The target is a cupin from Pseudomonadota, with this sequence: MTPEQFADELAREGFEPAVTVTREAGGMLGDHTHPFEAKALILSGDIRIATATSERVYQAGDVFHLAAEEPHSEFYGMLGVQYLVGRKTRTAA

The starting design is a helical minibinder of 92 residues: SESFEELAREMARELIRHAKRMSREERRKLKRFLRRVLRDIAEGKSREKMEKYARRMLNYSRLPRKYQKLFERDLVRALRYLARELLRFLNR

In silico complex, binder last:
């Protein structure tokens, strides 16, 4: 899946316009939550994401998906990571 | 129950598997990093620096707790082995 195709899918799914995020090699972000759903395509490098039920490494071409408020931690690999992410905050119903 | 050598080979295989998916630019950057690791080992750089290198390698693994034991057994030996094995692959 190309970045363009991914961004088009995000738009169709109601995500905010995708943005590029870059994280430093060997860095990490400890256990946390955020109020938005996140869906991201890895562009380069890798990121390991640990949740209550899984721990997986994502490399270029892989997609990760986190529900709103899902607890997780992030670990950036030997070269860091760059990814294209869409965020969707639950709309008041 | 795994020996140091068995764990080191397993981790090297995992890292090489990931390196196979890297672009030419990423492989170039990885070579530079690995050569710096080996240089700093040879120059006797601090344990803190060696631990930072190990963390960068662990962040790349699906089994960080398993391989953390490898570095705990012999930090410098593990770093040297992994860096040499990855460089051997990348220089093919």

None of these binders has been made or tested; all structures and binding effects are computed.

The binder sits against the target's strands and neighbouring loops. Its Leu30, Phe33, Arg56, Met57 and Tyr60 gather around target Met78, while its Met22 and Lys29 rest on target Leu79. From the first helix, binder His18 and Arg21 hydrogen-bond to target Gln59, and Arg21 forms a salt bridge with target Asp62. From the third, binder Asn59 hydrogen-bonds to the target backbone at Gly26, Gly27 and Tyr76. Every edit below is made in the binder, on the best design so far.

Is the combination of R56L, L58Y and N59E harmful or helpful?

Harmful, by prediction. In the starting design, binder Arg56 lies against target Ala25, Gly26 and Met78 and bonds to the Met78 backbone, while binder Leu58 only grazes target Arg48. The mutant cannot be placed reliably. Leucine and glutamate lack the side-chain hydrogen-bond donors of binder Arg56 and Asn59, which may explain the loss.

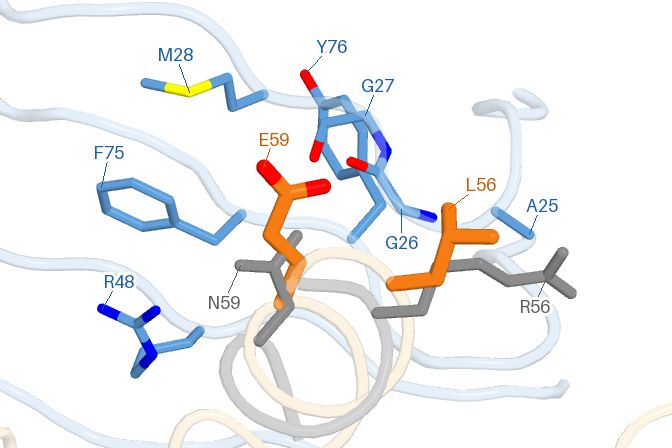
N59E and R56L overlaid on the earlier pose, with old side chains gray, new ones orange, and target residues including Gly26, Gly27 and Tyr76 blue. Throughout, dashed lines are the polar contacts of just the one model drawn; the description keeps to bonds found in a majority of the models.

Do R21H and R56V make the binder bind the target better?

No, predicted binding is worse, and the pose is uncertain. Histidine is shorter than arginine and usually neutral, so it probably gives up the salt bridge to target Asp62. Valine has no polar group to offer the target's Met78 backbone.

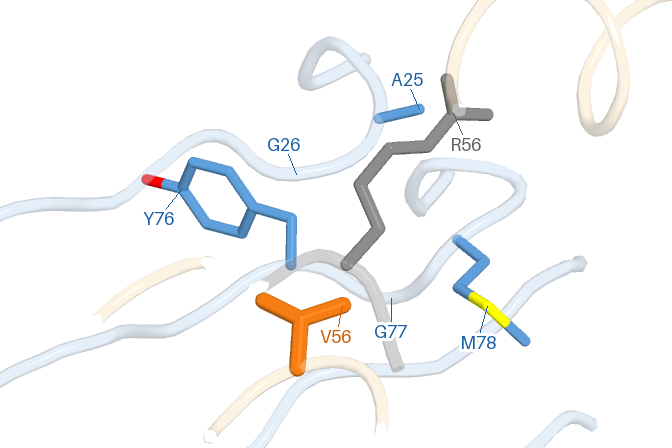
R56V beside target Ala25, Gly26 and Met78.

Is the mutant with L58K and N59M worse at binding than the best design so far?

Yes, it is predicted to be far worse, with no dependable pose. Binder Leu58 has little contact to lose, so suspicion falls on replacing Asn59, whose backbone hydrogen bonds methionine cannot reproduce. The added lysine could also contribute.

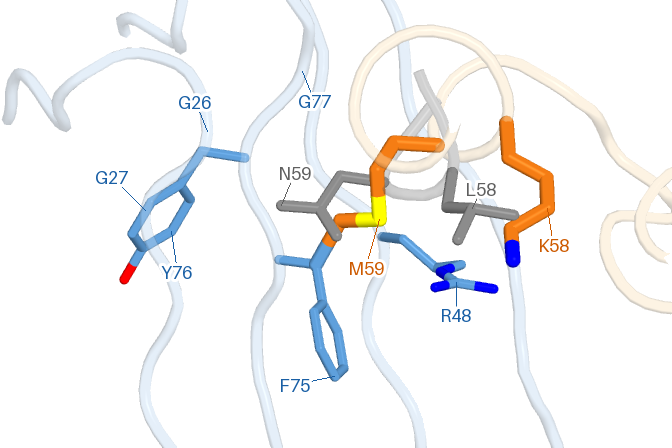
N59M and L58K near target Gly26, Gly27, Arg48 and Tyr76.

Should I worry that E26L, R56I and R62F might wreck binding?

Yes, binding is predicted to worsen. Binder Glu26 and Arg56 bond to the target backbone at Gly45 and Met78, respectively, and binder Arg62 leans on target Val57. The mutant's placement is unresolved, but none of its three new hydrophobic side chains can supply such bonds.

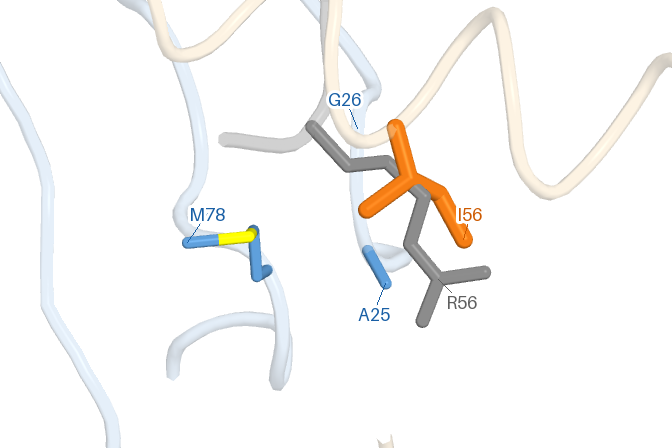
R56I next to target Ala25, Gly26 and Met78.

Is there any binding benefit from L30M, F33Y and L58R?

None; the set is a predicted liability. Leu30 and Phe33, in the binder's second helix, give target Met78 a nonpolar surface. A longer side chain and an added hydroxyl may disturb that fit, though without a trustworthy pose their effects and the new arginine's remain guesses.

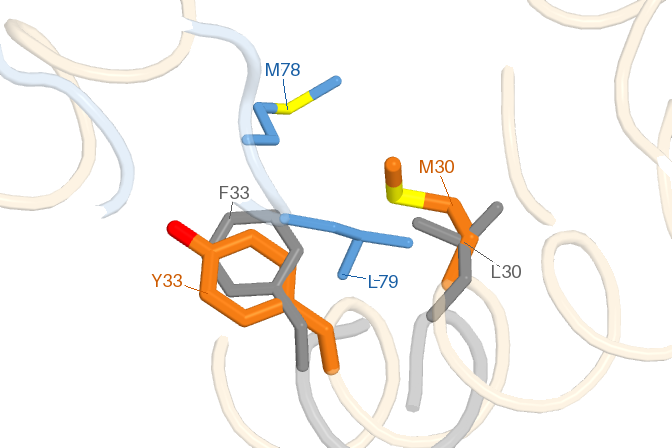
L30M and F33Y by target Met78 and Leu79.

What happens to binding when the binder carries E26Q and N59I?

It is expected to deteriorate sharply, and no clear pose emerges. Glutamine could in principle keep a hydrogen bond to target Gly45. Branched, nonpolar isoleucine seems the harsher change, since it removes the amide that meets the target backbone at Gly26, Gly27 and Tyr76.

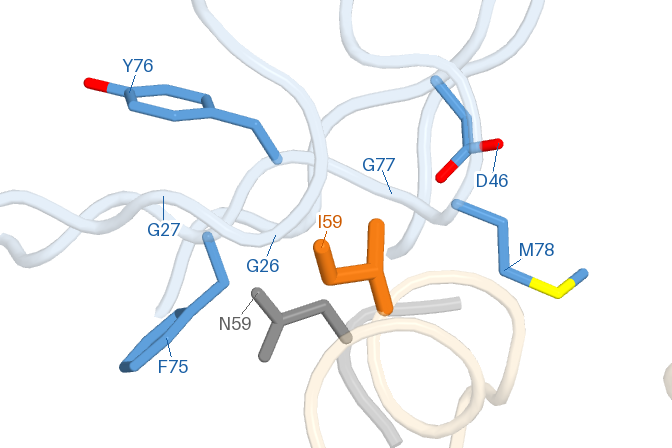
N59I superimposed on the earlier pose, near target Gly26, Gly27 and Tyr76.

Are R55T and R62S together harmful or helpful?

Helpful, according to the prediction, and both edits carry forward into the new best design so far. Binder Thr55 skims target Gly26 just as the arginine did. In the binder's loop, Arg62's packing against target Val57 gives way to Ser62's faint touches on target Arg48, Glu55 and Val57. These contacts do not explain the gain, although less positive charge near target Arg48 might help.

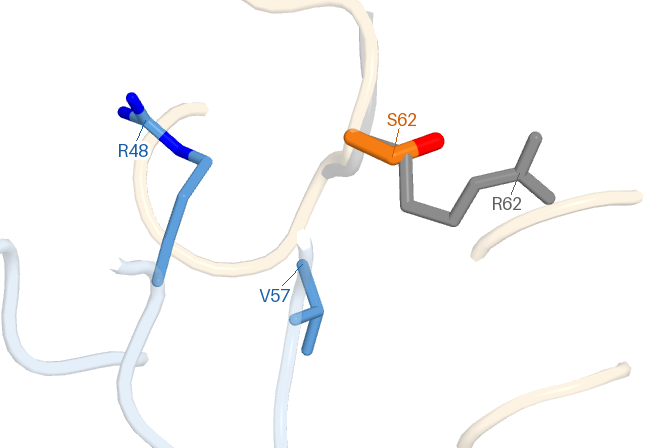
R62S alongside target Arg48 and Val57.

Do R21V, L30V and R65L improve the binder's hold on the target?

No, modelled binding is far worse. In the best design so far, binder Arg21 and Arg65 form salt bridges with target Asp62 and Glu55, and binder Leu30 touches target Met78. Removing both charges and shortening the leucine plausibly explains why the mutant has no convincing pose.

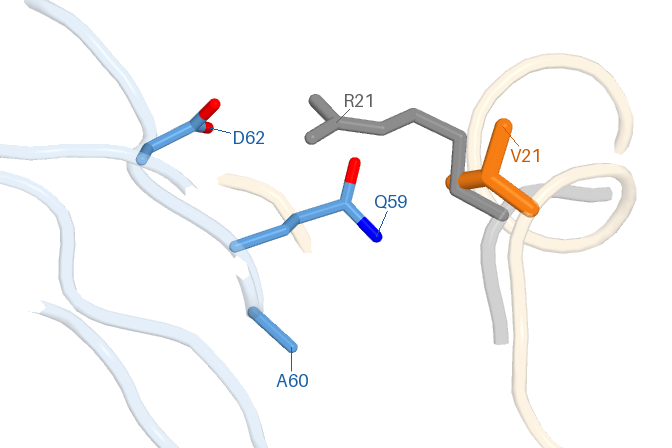
R21V laid over the earlier pose, with target Gln59, Ala60 and Asp62.

Does the mutant with H18Q, Y60R and P64R bind worse than the best design so far?

Yes, much worse in the model, which cannot place it reliably. Before the edits, binder His18 meets target Val57 and Gln59, binder Tyr60 covers target Asp46 and Met78, and binder Pro64 rests on target Arg48. An arginine replacing that proline may repel Arg48, but any of the edits could be responsible.

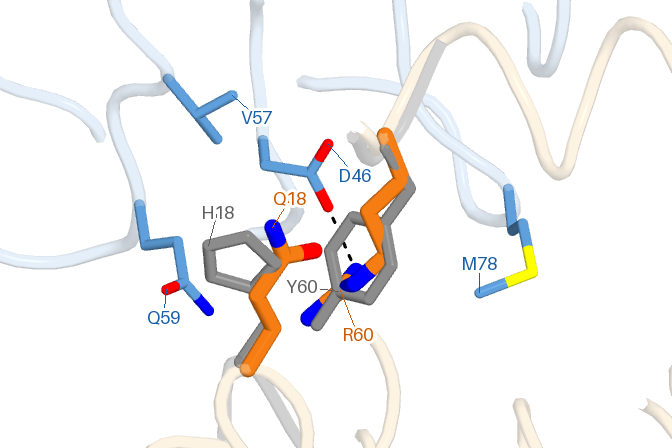
Y60R and H18Q among target Asp46, Val57, Gln59 and Met78.

Is there reason to fear for binding with R21M and Y60E?

Yes, a large drop is predicted. Methionine cannot keep binder Arg21's salt bridge to target Asp62, and glutamate puts a negative charge where binder Tyr60 lay against target Asp46. Repulsion is a reasonable inference, though the mutant's pose is unsettled.

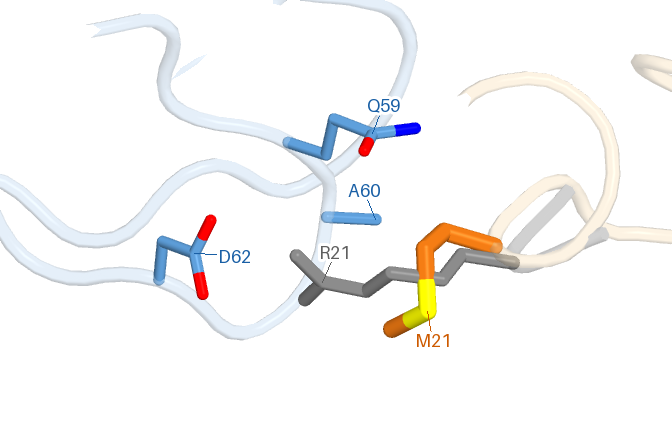
R21M overlaid on the earlier pose, beside target Gln59, Ala60 and Asp62.

Does binding gain anything from R56K and M57L?

Nothing; the predicted cost is large, and the pose becomes doubtful. Both original residues press against target Met78. The edits preserve charge and hydrophobicity, so the result suggests that finer features matter, perhaps arginine's broad hydrogen-bonding tip or methionine's flexible, unbranched chain.

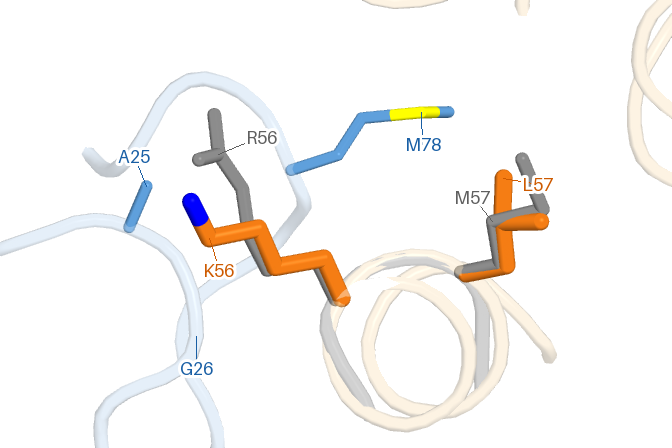
R56K and M57L near target Ala25, Gly26 and Met78.

How does binding respond to E26R, P64D and R65T?

It falls steeply in the prediction, leaving no credible pose. The edits reverse the charge beside target Gly45, replace a proline lying against target Arg48 and Glu55, and remove the arginine paired with Glu55. The new aspartate might also repel that target glutamate.

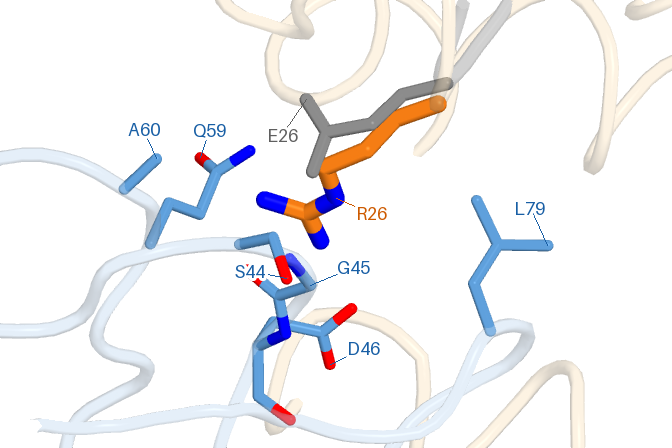
E26R placed on the earlier pose, near target Ser44, Gly45 and Asp46.

Do N59Y and Y60R harm binding or help it?

They are predicted to harm it badly. Tyrosine is probably too bulky to take binder Asn59's place against the target backbone. Arginine at binder position 60 could in theory pair with target Asp46, but there is no reliable pose to support that, and both mutants carrying it fare poorly.

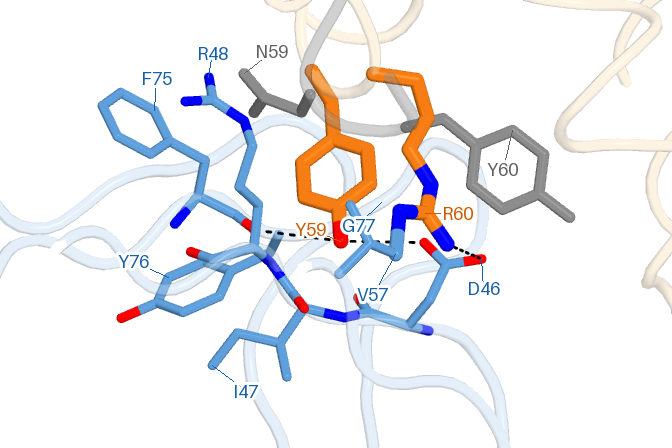
N59Y and Y60R with target Asp46, Arg48, Phe75 and Tyr76.

Would L30R, S61N and R65K make the binder bind better?

No, computed binding is far weaker, and the new contacts cannot be established. L30R puts a charge into the nonpolar cluster around target Met78, a likely cost. Binder Ser61 bonds to target Arg48 through its own backbone, which asparagine retains, and lysine keeps the charge that paired with target Glu55, but neither edit can be cleared.

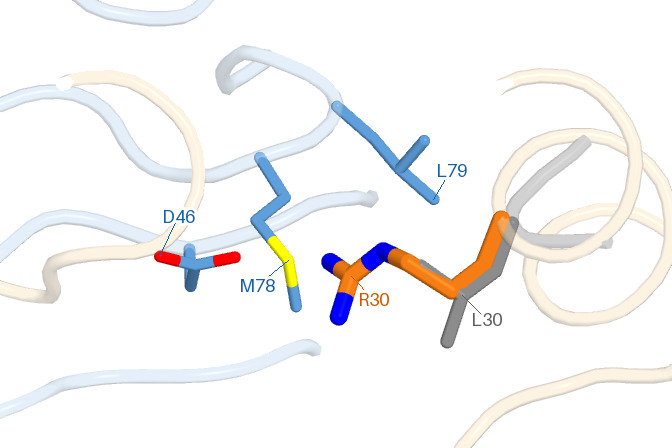
L30R superimposed on the earlier pose, by target Asp46, Met78 and Leu79.

Is the mutant with R21M, R56Q and N59A a weaker binder than the best design so far?

Yes, it is expected to be much weaker. Methionine lacks the charge for target Asp62, glutamine has less reach toward the target's Met78 backbone, and alanine lacks the amide for target Gly26, Gly27 and Tyr76. Together these changes may account for the absence of a clear pose.

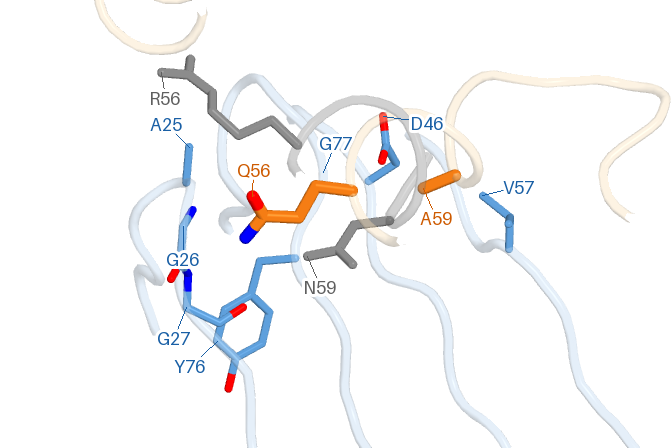
N59A and R56Q near target Ala25, Gly26, Gly27 and Tyr76.

Should I worry that Y60S, S61T and R88K might wreck binding?

No, they are predicted to enhance it greatly, and all three join R55T and R62S in the best design so far. Where binder Tyr60 simply lay against target Asp46 and Met78, Ser60 hydrogen-bonds to Asp46 and the Met78 backbone while still touching Met78. Binder Thr61 keeps its backbone bond to target Arg48, and binder position 88 has no lasting target contact before or after.

Elsewhere, binder Leu15 reaches target Met78, and binder His18 gains packing and a hydrogen bond with target Asp46. His18 leaves target Val57, and binder Met22 leaves target Leu79. Removing the bulky ring may let the binder settle closer, although no mutant tests Y60S alone.

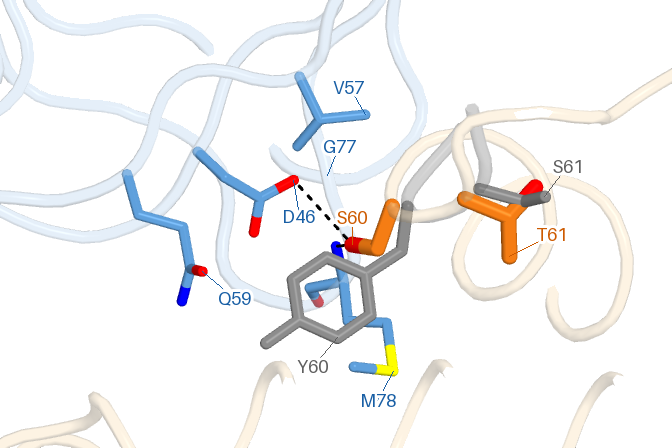
Y60S and S61T beside target Asp46, Val57, Gln59 and Met78.

Is there any binding benefit from R56M and N59E?

None; the pair is a large predicted liability, and the binder shifts. Its Met56 touches target Gly26, Phe75 and Met78 but loses the hydrogen bonds to Met78. Its Glu59 gives up the bonds to target Gly26, Gly27 and Tyr76 for a salt bridge with target Arg48 and contacts with target Val57 and Gln59.

Binder Met22, Glu26 and Leu30 now meet target Leu79, while the contacts just gained by binder Leu15 and His18 disappear. The new salt bridge seems a poor exchange for the earlier fit.

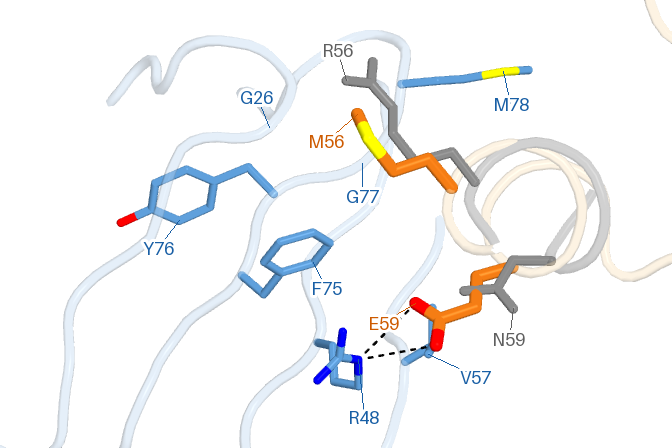
N59E and R56M, with the old binder laid onto the new pose, near target Gly26, Arg48, Val57 and Met78.

What happens to binding when the binder carries R21K, K29Y and N59F?

Predicted binding deteriorates severely, and the pose is uncertain. Lysine keeps the charge facing target Asp62, and tyrosine might still lie against target Leu79. Phenylalanine cannot make binder Asn59's hydrogen bonds, which makes it the likeliest cause, though an unproven one.

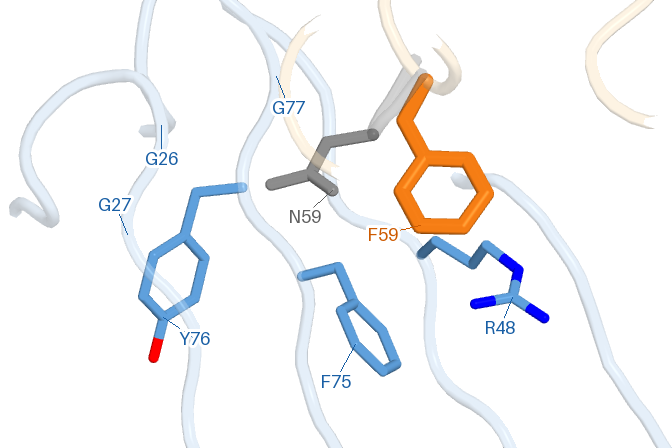
N59F near target Gly26, Gly27, Phe75 and Tyr76.

Is pairing E26L with F33I harmful or helpful?

Harmful, the model suggests. Binder Leu26 loses the glutamate's hydrogen bond to the backbone of target Gly45, and binder Ile33 loses the phenylalanine's contact with target Met78. Both rest on target Leu79 instead, joined by binder Met22 and Leu30, and binder Arg21 gains a hydrogen bond to target Gln59. These additions apparently do not repay the losses.

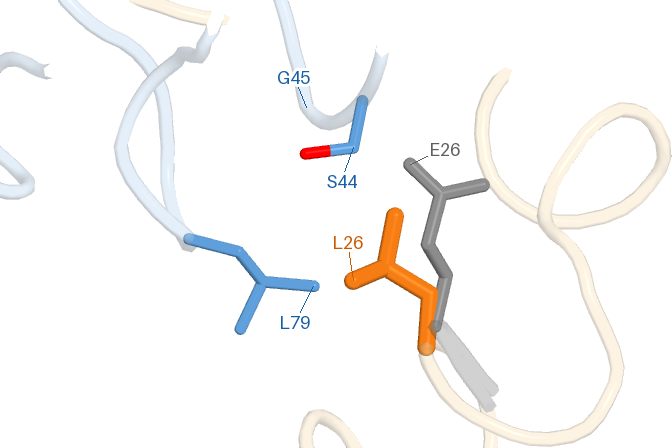
E26L beside target Ser44, Gly45 and Leu79.

The best design overall carries R55T, Y60S, S61T, R62S and R88K. It has a confidently modelled interface and is predicted to bind far better than the starting design. Its sequence is: SESFEELAREMARELIRHAKRMSREERRKLKRFLRRVLRDIAEGKSREKMEKYATRMLNSTSLPRKYQKLFERDLVRALRYLARELLKFLNR

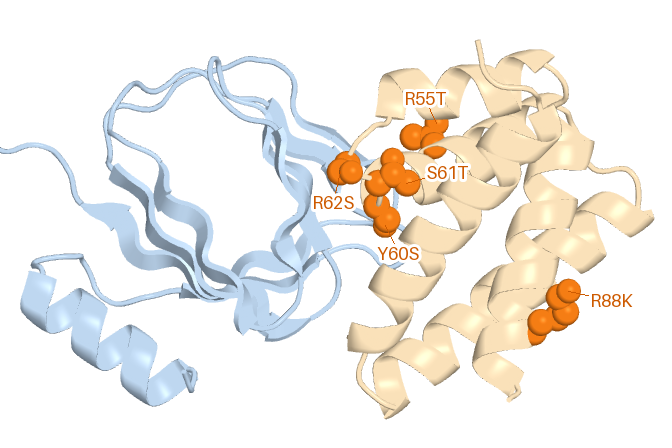
The whole final complex, with the target pale blue, the binder pale orange, and side chains that differ from the start as orange spheres.

What, then, does this target want from a binder?

The predictions favor nonpolar packing around target Met78, supplied by binder Leu15, Leu30, Phe33 and Met57, together with hydrogen bonds to the target backbone. Those come from the small amide of binder Asn59 at target Gly26, Gly27 and Tyr76, the long binder Arg56 at target Met78, and binder Glu26 at target Gly45. At binder position 60 they favor a small polar serine that links target Asp46 and Met78. They also favor keeping binder His18 against target Asp46 and Gln59, and binder Arg21 paired with target Asp62.

The predictions disfavor replacing binder Asn59 or Arg56, even with lysine for the arginine, placing a charge at binder position 30 or 60, and trading backbone hydrogen bonds for more contact with target Leu79. Because every mutant combines edits, each of these preferences for a single position remains an inference.